# Interface edits in a nanobody designed against a DUF4325 protein

The target was a DUF4325 domain-containing protein from Bacteroidota, or possibly one domain of it: MTKLDNAVVEAKIIKAVDEIKNKLKIDAVVVNIEFCPGKFISSQILVTLMGRIADSLEVNIPENCYIFHDKKTLKQLTIKEAAQKLIKEAQNEK

The starting binder was a nanobody (VHH): QVQLVESGGGLAQAGGSLRLSCAASGRGENILILAWFRQPPGKEREFVAAGDTSMTFTYYADSVKGRFTISRDNAKNTVYLQMNSLKPEDTAVYYCAALTIDESDRSSLDLYWGQGTQVTVSS

Predicted complex (target, then binder):
Amino acid sequence: MTKLDNAVVEAKIIKAVDEIKNKLKIDAVVVNIEFCPGKFISSQILVTLMGRIADSLEVNIPENCYIFHDKKTLKQLTIKEAAQKLIKEAQNEK
Amino acid sequence: QVQLVESGGGLAQAGGSLRLSCAASGRGENILILAWFRQPPGKEREFVAAGDTSMTFTYYADSVKGRFTISRDNAKNTVYLQMNSLKPEDTAVYYCAALTIDESDRSSLDLYWGQGTQVTVSS
Repeated sequence: MTKLDNAVVEAKIIKAVDEIKNKLKIDAVVVNIEFCPGKFISSQILVTLMGRIADSLEVNIPENCYIFHDKKTLKQLTIKEAAQKLIKEAQNEK
Repeated sequence: QVQLVESGGGLAQAGGSLRLSCAASGRGENILILAWFRQPPGKEREFVAAGDTSMTFTYYADSVKGRFTISRDNAKNTVYLQMNSLKPEDTAVYYCAALTIDESDRSSLDLYWGQGTQVTVSS
């Protein structure tokens, strides 16, 4: 059983976003828990990354859930906030 | 299995312009990011510009910001690099690149490269 700790989920999100940055050698971008992926990466790419993150955590995220955006406020979420949302949504499937 | 072919390189004078093209073929639906890199003489390959497939979000190296523009024509499946205000230090072999994800194993990100096109900027 995978335990969904904030720090573990944050690290997985950072790793997934950072992999793109590192493969493209984009040094000007700092990916930390304050970073808002939705301000720099399209939702098409982020949905793909969300699937990879869920797989690595061995959890399932509902198809209508997008962790990088707050539907009510229309705010692009920080990695910290996206991790909190993932933990909330994913626990319903495991 | 993405194939990339660059064109549009050549000789330009400082202050001039060139437009590079990159024709993409194969499994374009797996592409996440399209990018341009360059390799100046005697130096390692370095990042120039990148964008997602819609070009809604674009990124540029500091050395080319304001001078170069990445764009895409979906109808022709072609990526462009518009290079303005060229400088001799822009002389390099320019490479098109595509970052893709493997459909069968979403844990793999693969970077595909074109053959490169030479850009030479004389003073």

Residues are numbered sequentially along each chain, without an antibody numbering scheme. All structures and binding outcomes here came from prediction, and none was measured.

The site was largely helical. Target residues I20, L24, I26, F40, I41 and I45 formed a hydrophobic surface, accompanied by polar S42 and T48 and charged E19, K23, R52 and D55. The binder's CDR1 lay against target L24, I45 and T48, and its framework residues F37 and F47 met target L24 and I26. CDR2 covered the region around target F40, while CDR3 reached the charged residues. Each candidate was made from, and compared with, the best design so far, called the template.

## 1. S108E

S108E, in CDR3, was predicted to boost binding and entered the template. The serine had only grazed target R52, and the glutamate sat near target E19, a pairing of like charges that does not explain the gain. Binder R106 did acquire packing against target R52, so the benefit may have been indirect.

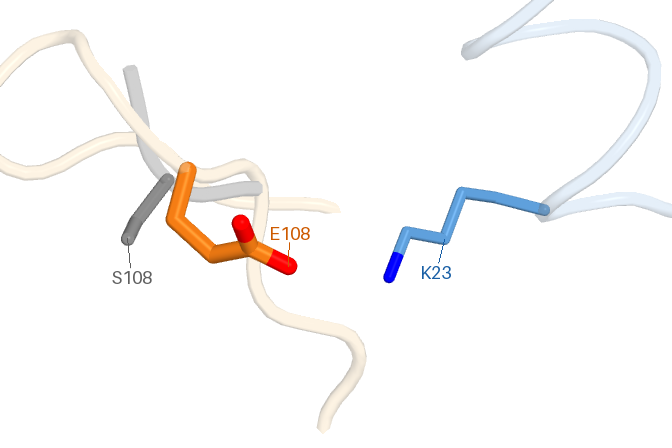
S108E beside target K23, with the old side chain gray, the new one orange and the target residue blue. These views use one predicted model apiece and draw its polar contacts as dashes; the text goes by what most predictions agree on, which may be fewer bonds.

## 2. I33P + L99M

With I33P + L99M, computed binding went down sharply, and the template was kept. I33 in CDR1 had rested on target L24 and I45, and L99 in CDR3 on target I20 and K23. The candidate could not be placed reliably. Proline may have distorted the CDR1 backbone, but the two edits were not separated.

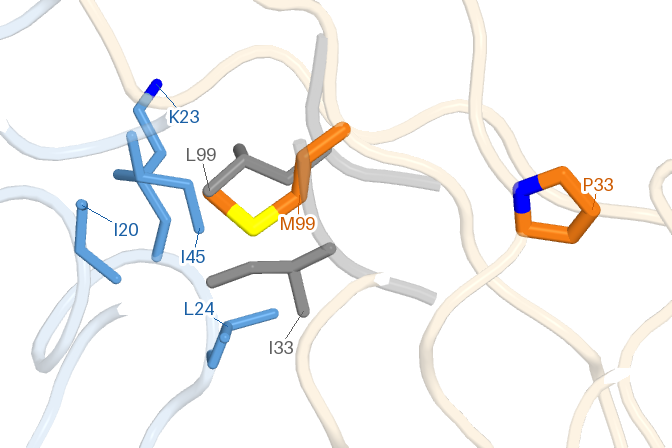
I33P and L99M overlaid on the template's pose, with target I20, K23, L24 and I45.

## 3. D52L + R106Y + L109E

D52L + R106Y + L109E came out far behind and was discarded. In the template, binder D52 hydrogen-bonded to target S42, binder R106 formed a salt bridge with target D55, and binder L109 lay against target E19 and R52. The edits removed both polar side chains and put an acid in place of the leucine. No dependable pose remained to show which mattered most.

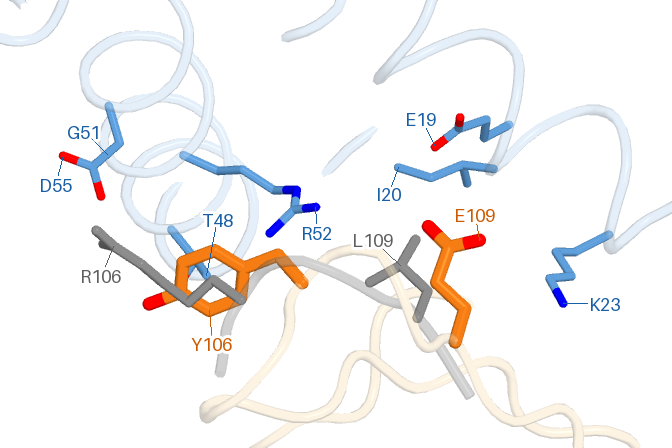
R106Y and L109E among target E19, K23, R52 and D55.

## 4. N30S + M55G + T56S

N30S + M55G + T56S was more likely to bind, by the model, and became the template. None of these CDR1 and CDR2 positions had made a lasting contact, and afterwards only S56 brushed target S42. Binder D52 shifted its packing from target S42 to I45. A small loop adjustment is plausible, though no single edit could be credited.

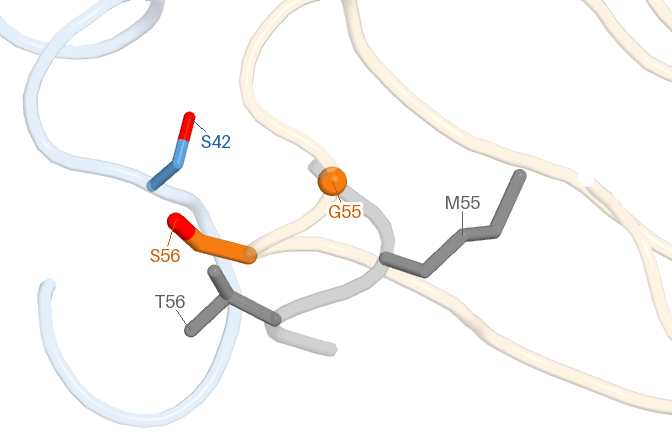
T56S and M55G with target S42.

## 5. L109Y

L109Y was predicted to diminish binding greatly and was not retained. This CDR3 leucine had nestled against target E19 and R52, with backbone hydrogen bonds to target E19 and K23. Tyrosine left the binder without a convincing placement. Its larger, hydroxyl-bearing ring probably fitted poorly between those side chains.

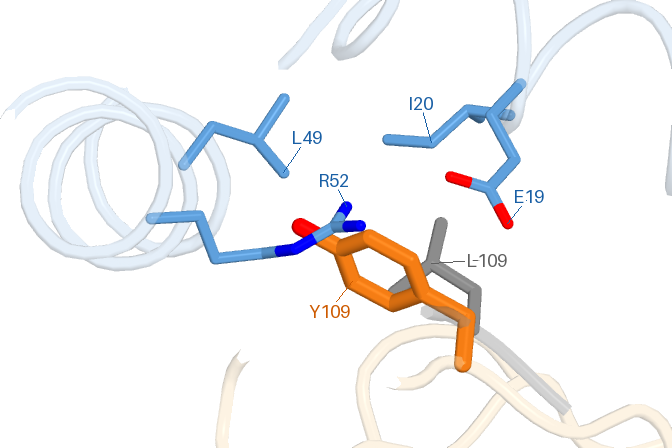
L109Y overlaid on the template's pose, with target E19, I20, L49 and R52.

## 6. F57W

Computed binding went up with F57W, and this CDR2 edit was carried forward. Phenylalanine had contacted target F40 and I41. Tryptophan spread across target I41, S42 and I45 and hydrogen-bonded to the backbone of target F40. Its indole offers both a broader face and an NH donor, which may explain the gain. The framework also engaged further, as binder F37 and R45 reached target K25 and binder F47 met target L24.

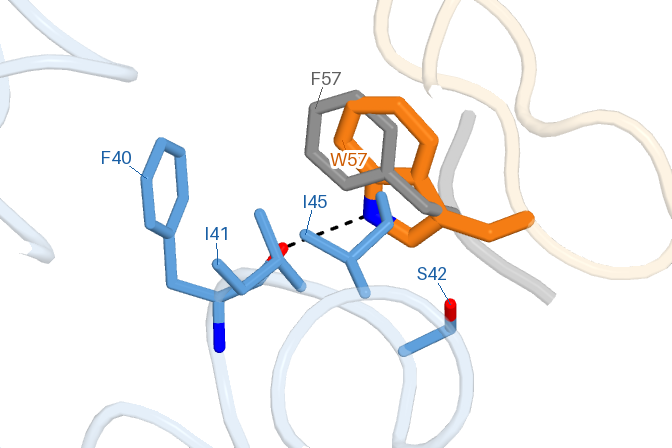
F57W with target F40, I41, S42 and I45.

## 7. Y59V + E108Q + L109R

The model judged Y59V + E108Q + L109R much less likely to bind, so the template stood. Binder Y59 had leaned on target I26 and binder L109 on target E19, I20 and R52, whereas E108 made little contact. The candidate's position was unresolved. Shrinking residue 59 or bringing a positive charge beside target R52 could each have been costly.

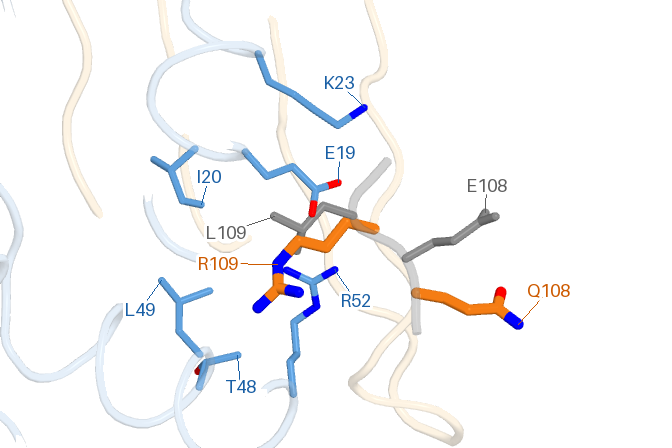
L109R and E108Q overlaid on the template's pose, with target E19, I20, K23 and R52.

## 8. W57R

W57R fell far behind in the prediction and was dropped. No credible complex replaced the one in which tryptophan had spanned target I41, S42 and I45. Arginine can also donate hydrogen bonds, but its flexible, charged chain was presumably a poor substitute for a ring on this mostly nonpolar patch.

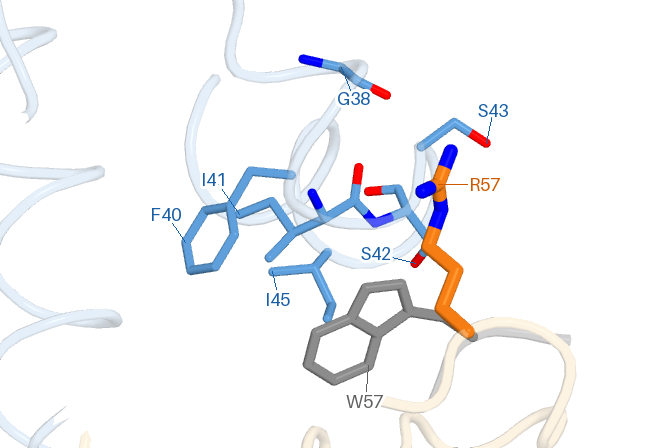
W57R overlaid on the template's pose, with target F40, I41, S42 and I45.

## 9. W57L

W57L lowered computed binding steeply, and tryptophan stayed. The binder could not be positioned with confidence. Leucine is nonpolar, but its side chain is smaller and cannot hydrogen-bond to the backbone of target F40, suggesting that hydrophobicity alone was insufficient here.

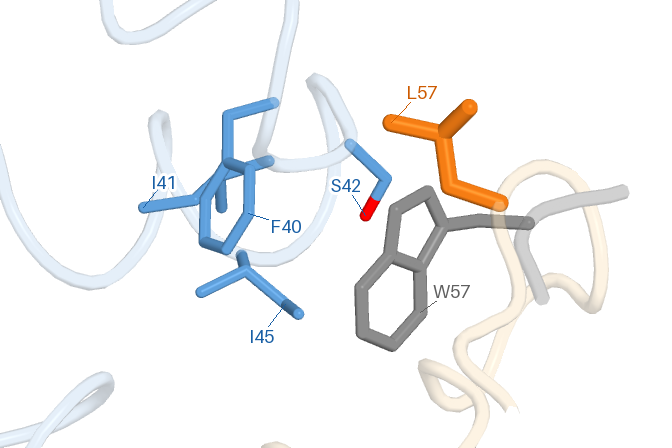
W57L with target F40, I41, S42 and I45.

## 10. L32D + Y59L

L32D + Y59L was predicted to diminish binding severely, and neither edit was kept. L32 in CDR1 had touched target T48, and Y59 in CDR2 had covered target I26. The candidate gave no trustworthy pose. Burying a carboxylate or losing the aromatic ring might have been responsible.

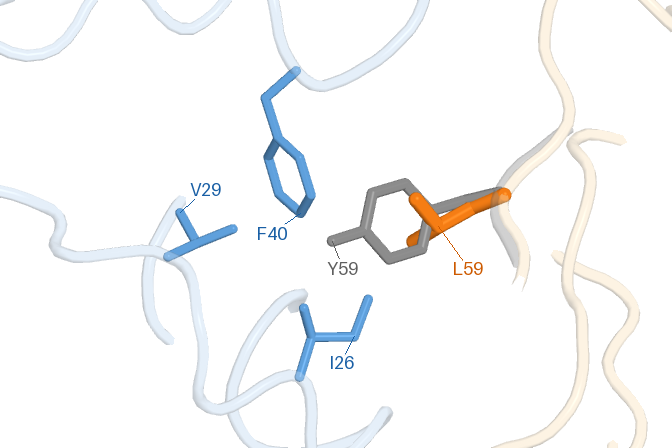
Y59L overlaid on the template's pose, with target I26, V29 and F40.

## 11. G55M + L111M

G55M + L111M came out ahead and became the template. Binder position 55 regained its original methionine and still made no persistent contact. In CDR3, M111 lay against target K23, as the leucine had. The contacts therefore did not explain the improvement.

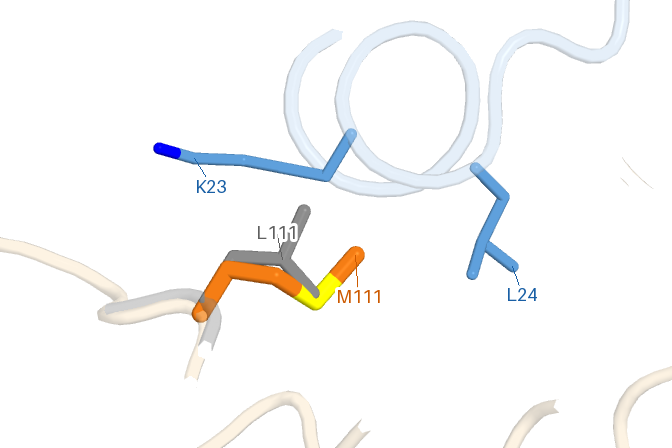
L111M with target K23 and L24.

## 12. L32F + D52N + L109F

By the model, L32F + D52N + L109F was far less likely to bind, and it was set aside. Binder residue 32 moved from target T48 to I20 and I45. Binder N52 lost the aspartate's hydrogen bond to target S42 and its packing on I45. F109 added contact with target L49 and backbone hydrogen bonds to target E19 and K23, while binder R45 lost its bond to target K25. The new contacts apparently failed to offset the losses or the added bulk.

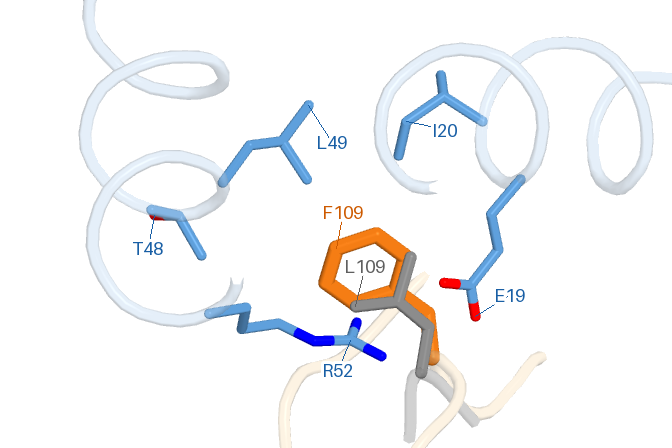
L109F with target E19, I20, T48, L49 and R52.

## 13. R106V

R106V left computed binding essentially unchanged, and the template retained arginine. Valine kept the backbone hydrogen bond to target R52 but gave up the salt bridge to target D55 and the contact with G51. Elsewhere, binder L32 gained contact with target I45, and binder R45 lost its bond to target K25. The salt bridge thus seemed to contribute little, as is common for ion pairs exposed to water.

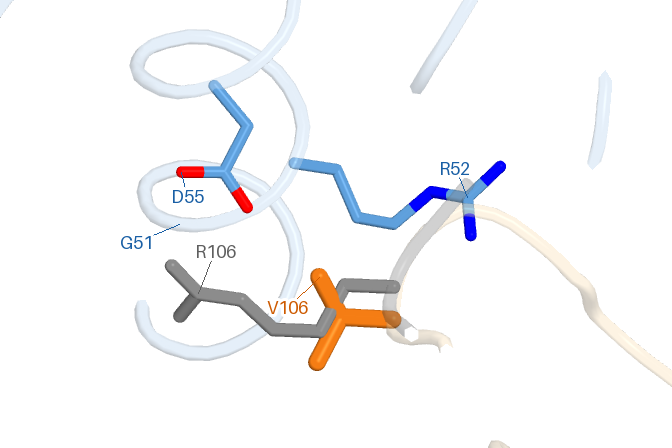
R106V with target G51, R52 and D55.

## 14. W57L

On the updated template, W57L again came out far behind and was rejected. This time a pose was available. Leucine touched target I41 and S42 but lost target F40 and I45, including the hydrogen bond. Binder Y59 bonded to the F40 backbone instead, while binder F47 and M111 lost target I26 and K23, respectively. Tryptophan may therefore have helped seat the whole binder.

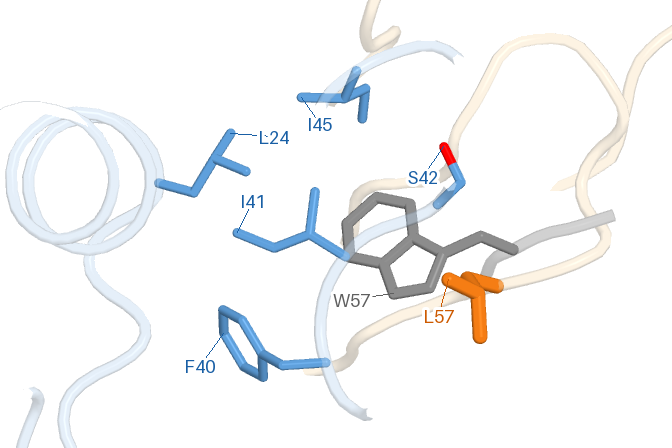
W57L with target L24, F40, I41, S42 and I45.

## 15. I33P + I101V + L109S

Computed binding dropped heavily with I33P + I101V + L109S, leaving the template as it was. Binder I33 had contacted target L24 and I45, while binder I101 and L109 both adjoined target R52 and reached T48 and I20, respectively. No reliable arrangement emerged. All three edits reduced nonpolar bulk, a likely cause, although their shares were unknown.

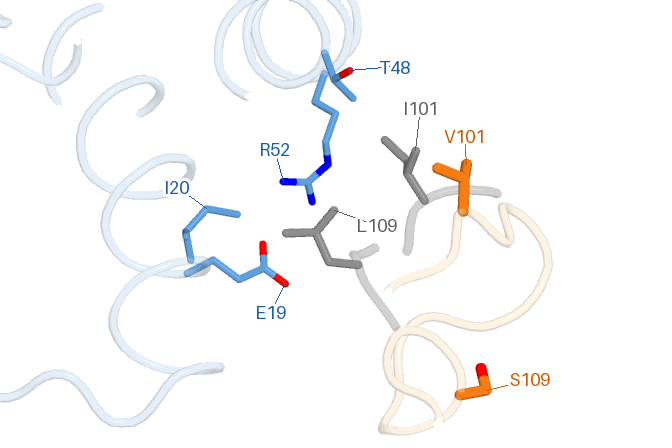
L109S and I101V overlaid on the template's pose, with target E19, I20, T48 and R52.

## 16. W57I + M111L

W57I + M111L was predicted to diminish binding by a wide margin and was not adopted. Binder W57 had covered target F40, I41, S42 and I45, and binder M111 had met target K23. The candidate had no well-defined pose. Because earlier templates had tolerated L111, losing tryptophan was the likelier cause.

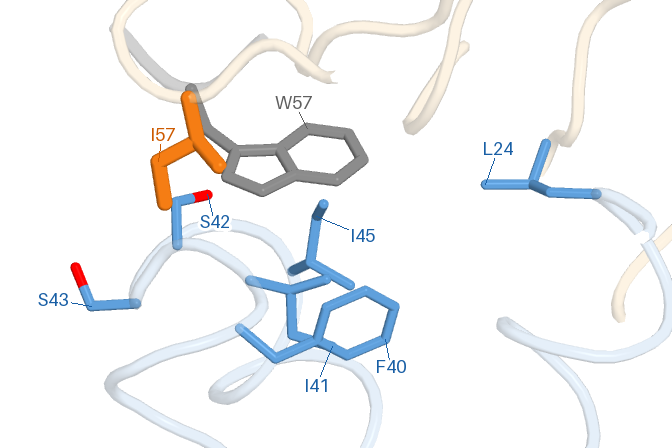
W57I overlaid on the template's pose, with target F40, I41, S42 and I45.

## The resulting design

The best design, from candidate 11, carried N30S + T56S + F57W + S108E + L111M. It came out far ahead of the starting nanobody in the prediction, and its interface was modelled with moderate confidence.

Its sequence was: QVQLVESGGGLAQAGGSLRLSCAASGRGESILILAWFRQPPGKEREFVAAGDTSMSWTYYADSVKGRFTISRDNAKNTVYLQMNSLKPEDTAVYYCAALTIDESDRSELDMYWGQGTQVTVSS

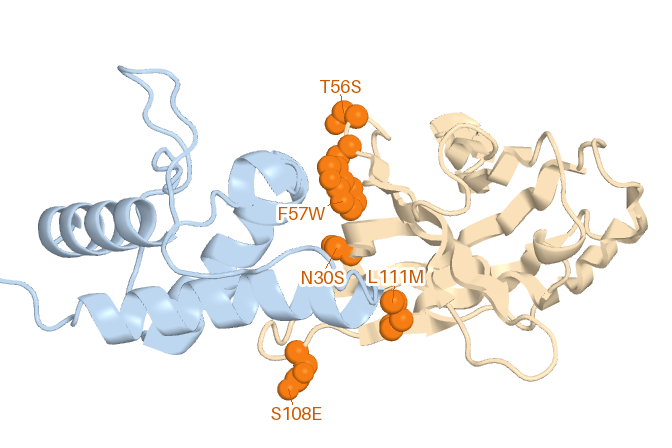
The final complex, with the target pale blue, the binder pale orange and side chains that differ from the start as orange spheres.

The predictions favored a binder that covered the target's hydrophobic surface with well-fitted side chains. The clearest preference was for tryptophan at binder position 57, lying across target I41 and I45 and bonding to the F40 backbone. Phenylalanine was workable there, whereas leucine and arginine fared far worse. At binder position 109, leucine was favored against target E19, I20 and R52. Every candidate that replaced it fell far behind, although only tyrosine was tested alone.

Combined edits suggested, less directly, keeping aliphatic side chains at binder positions 32, 33, 99 and 101, tyrosine at 59, and aspartate at 52 for its bond to target S42. Framework F37 and F47 covered target L24 to I26 but were never varied, and the salt bridge from binder R106 appeared dispensable. Overall, the predictions disfavored candidates that put proline at binder position 33, shrank the hydrophobic contact residues or replaced them with charged ones.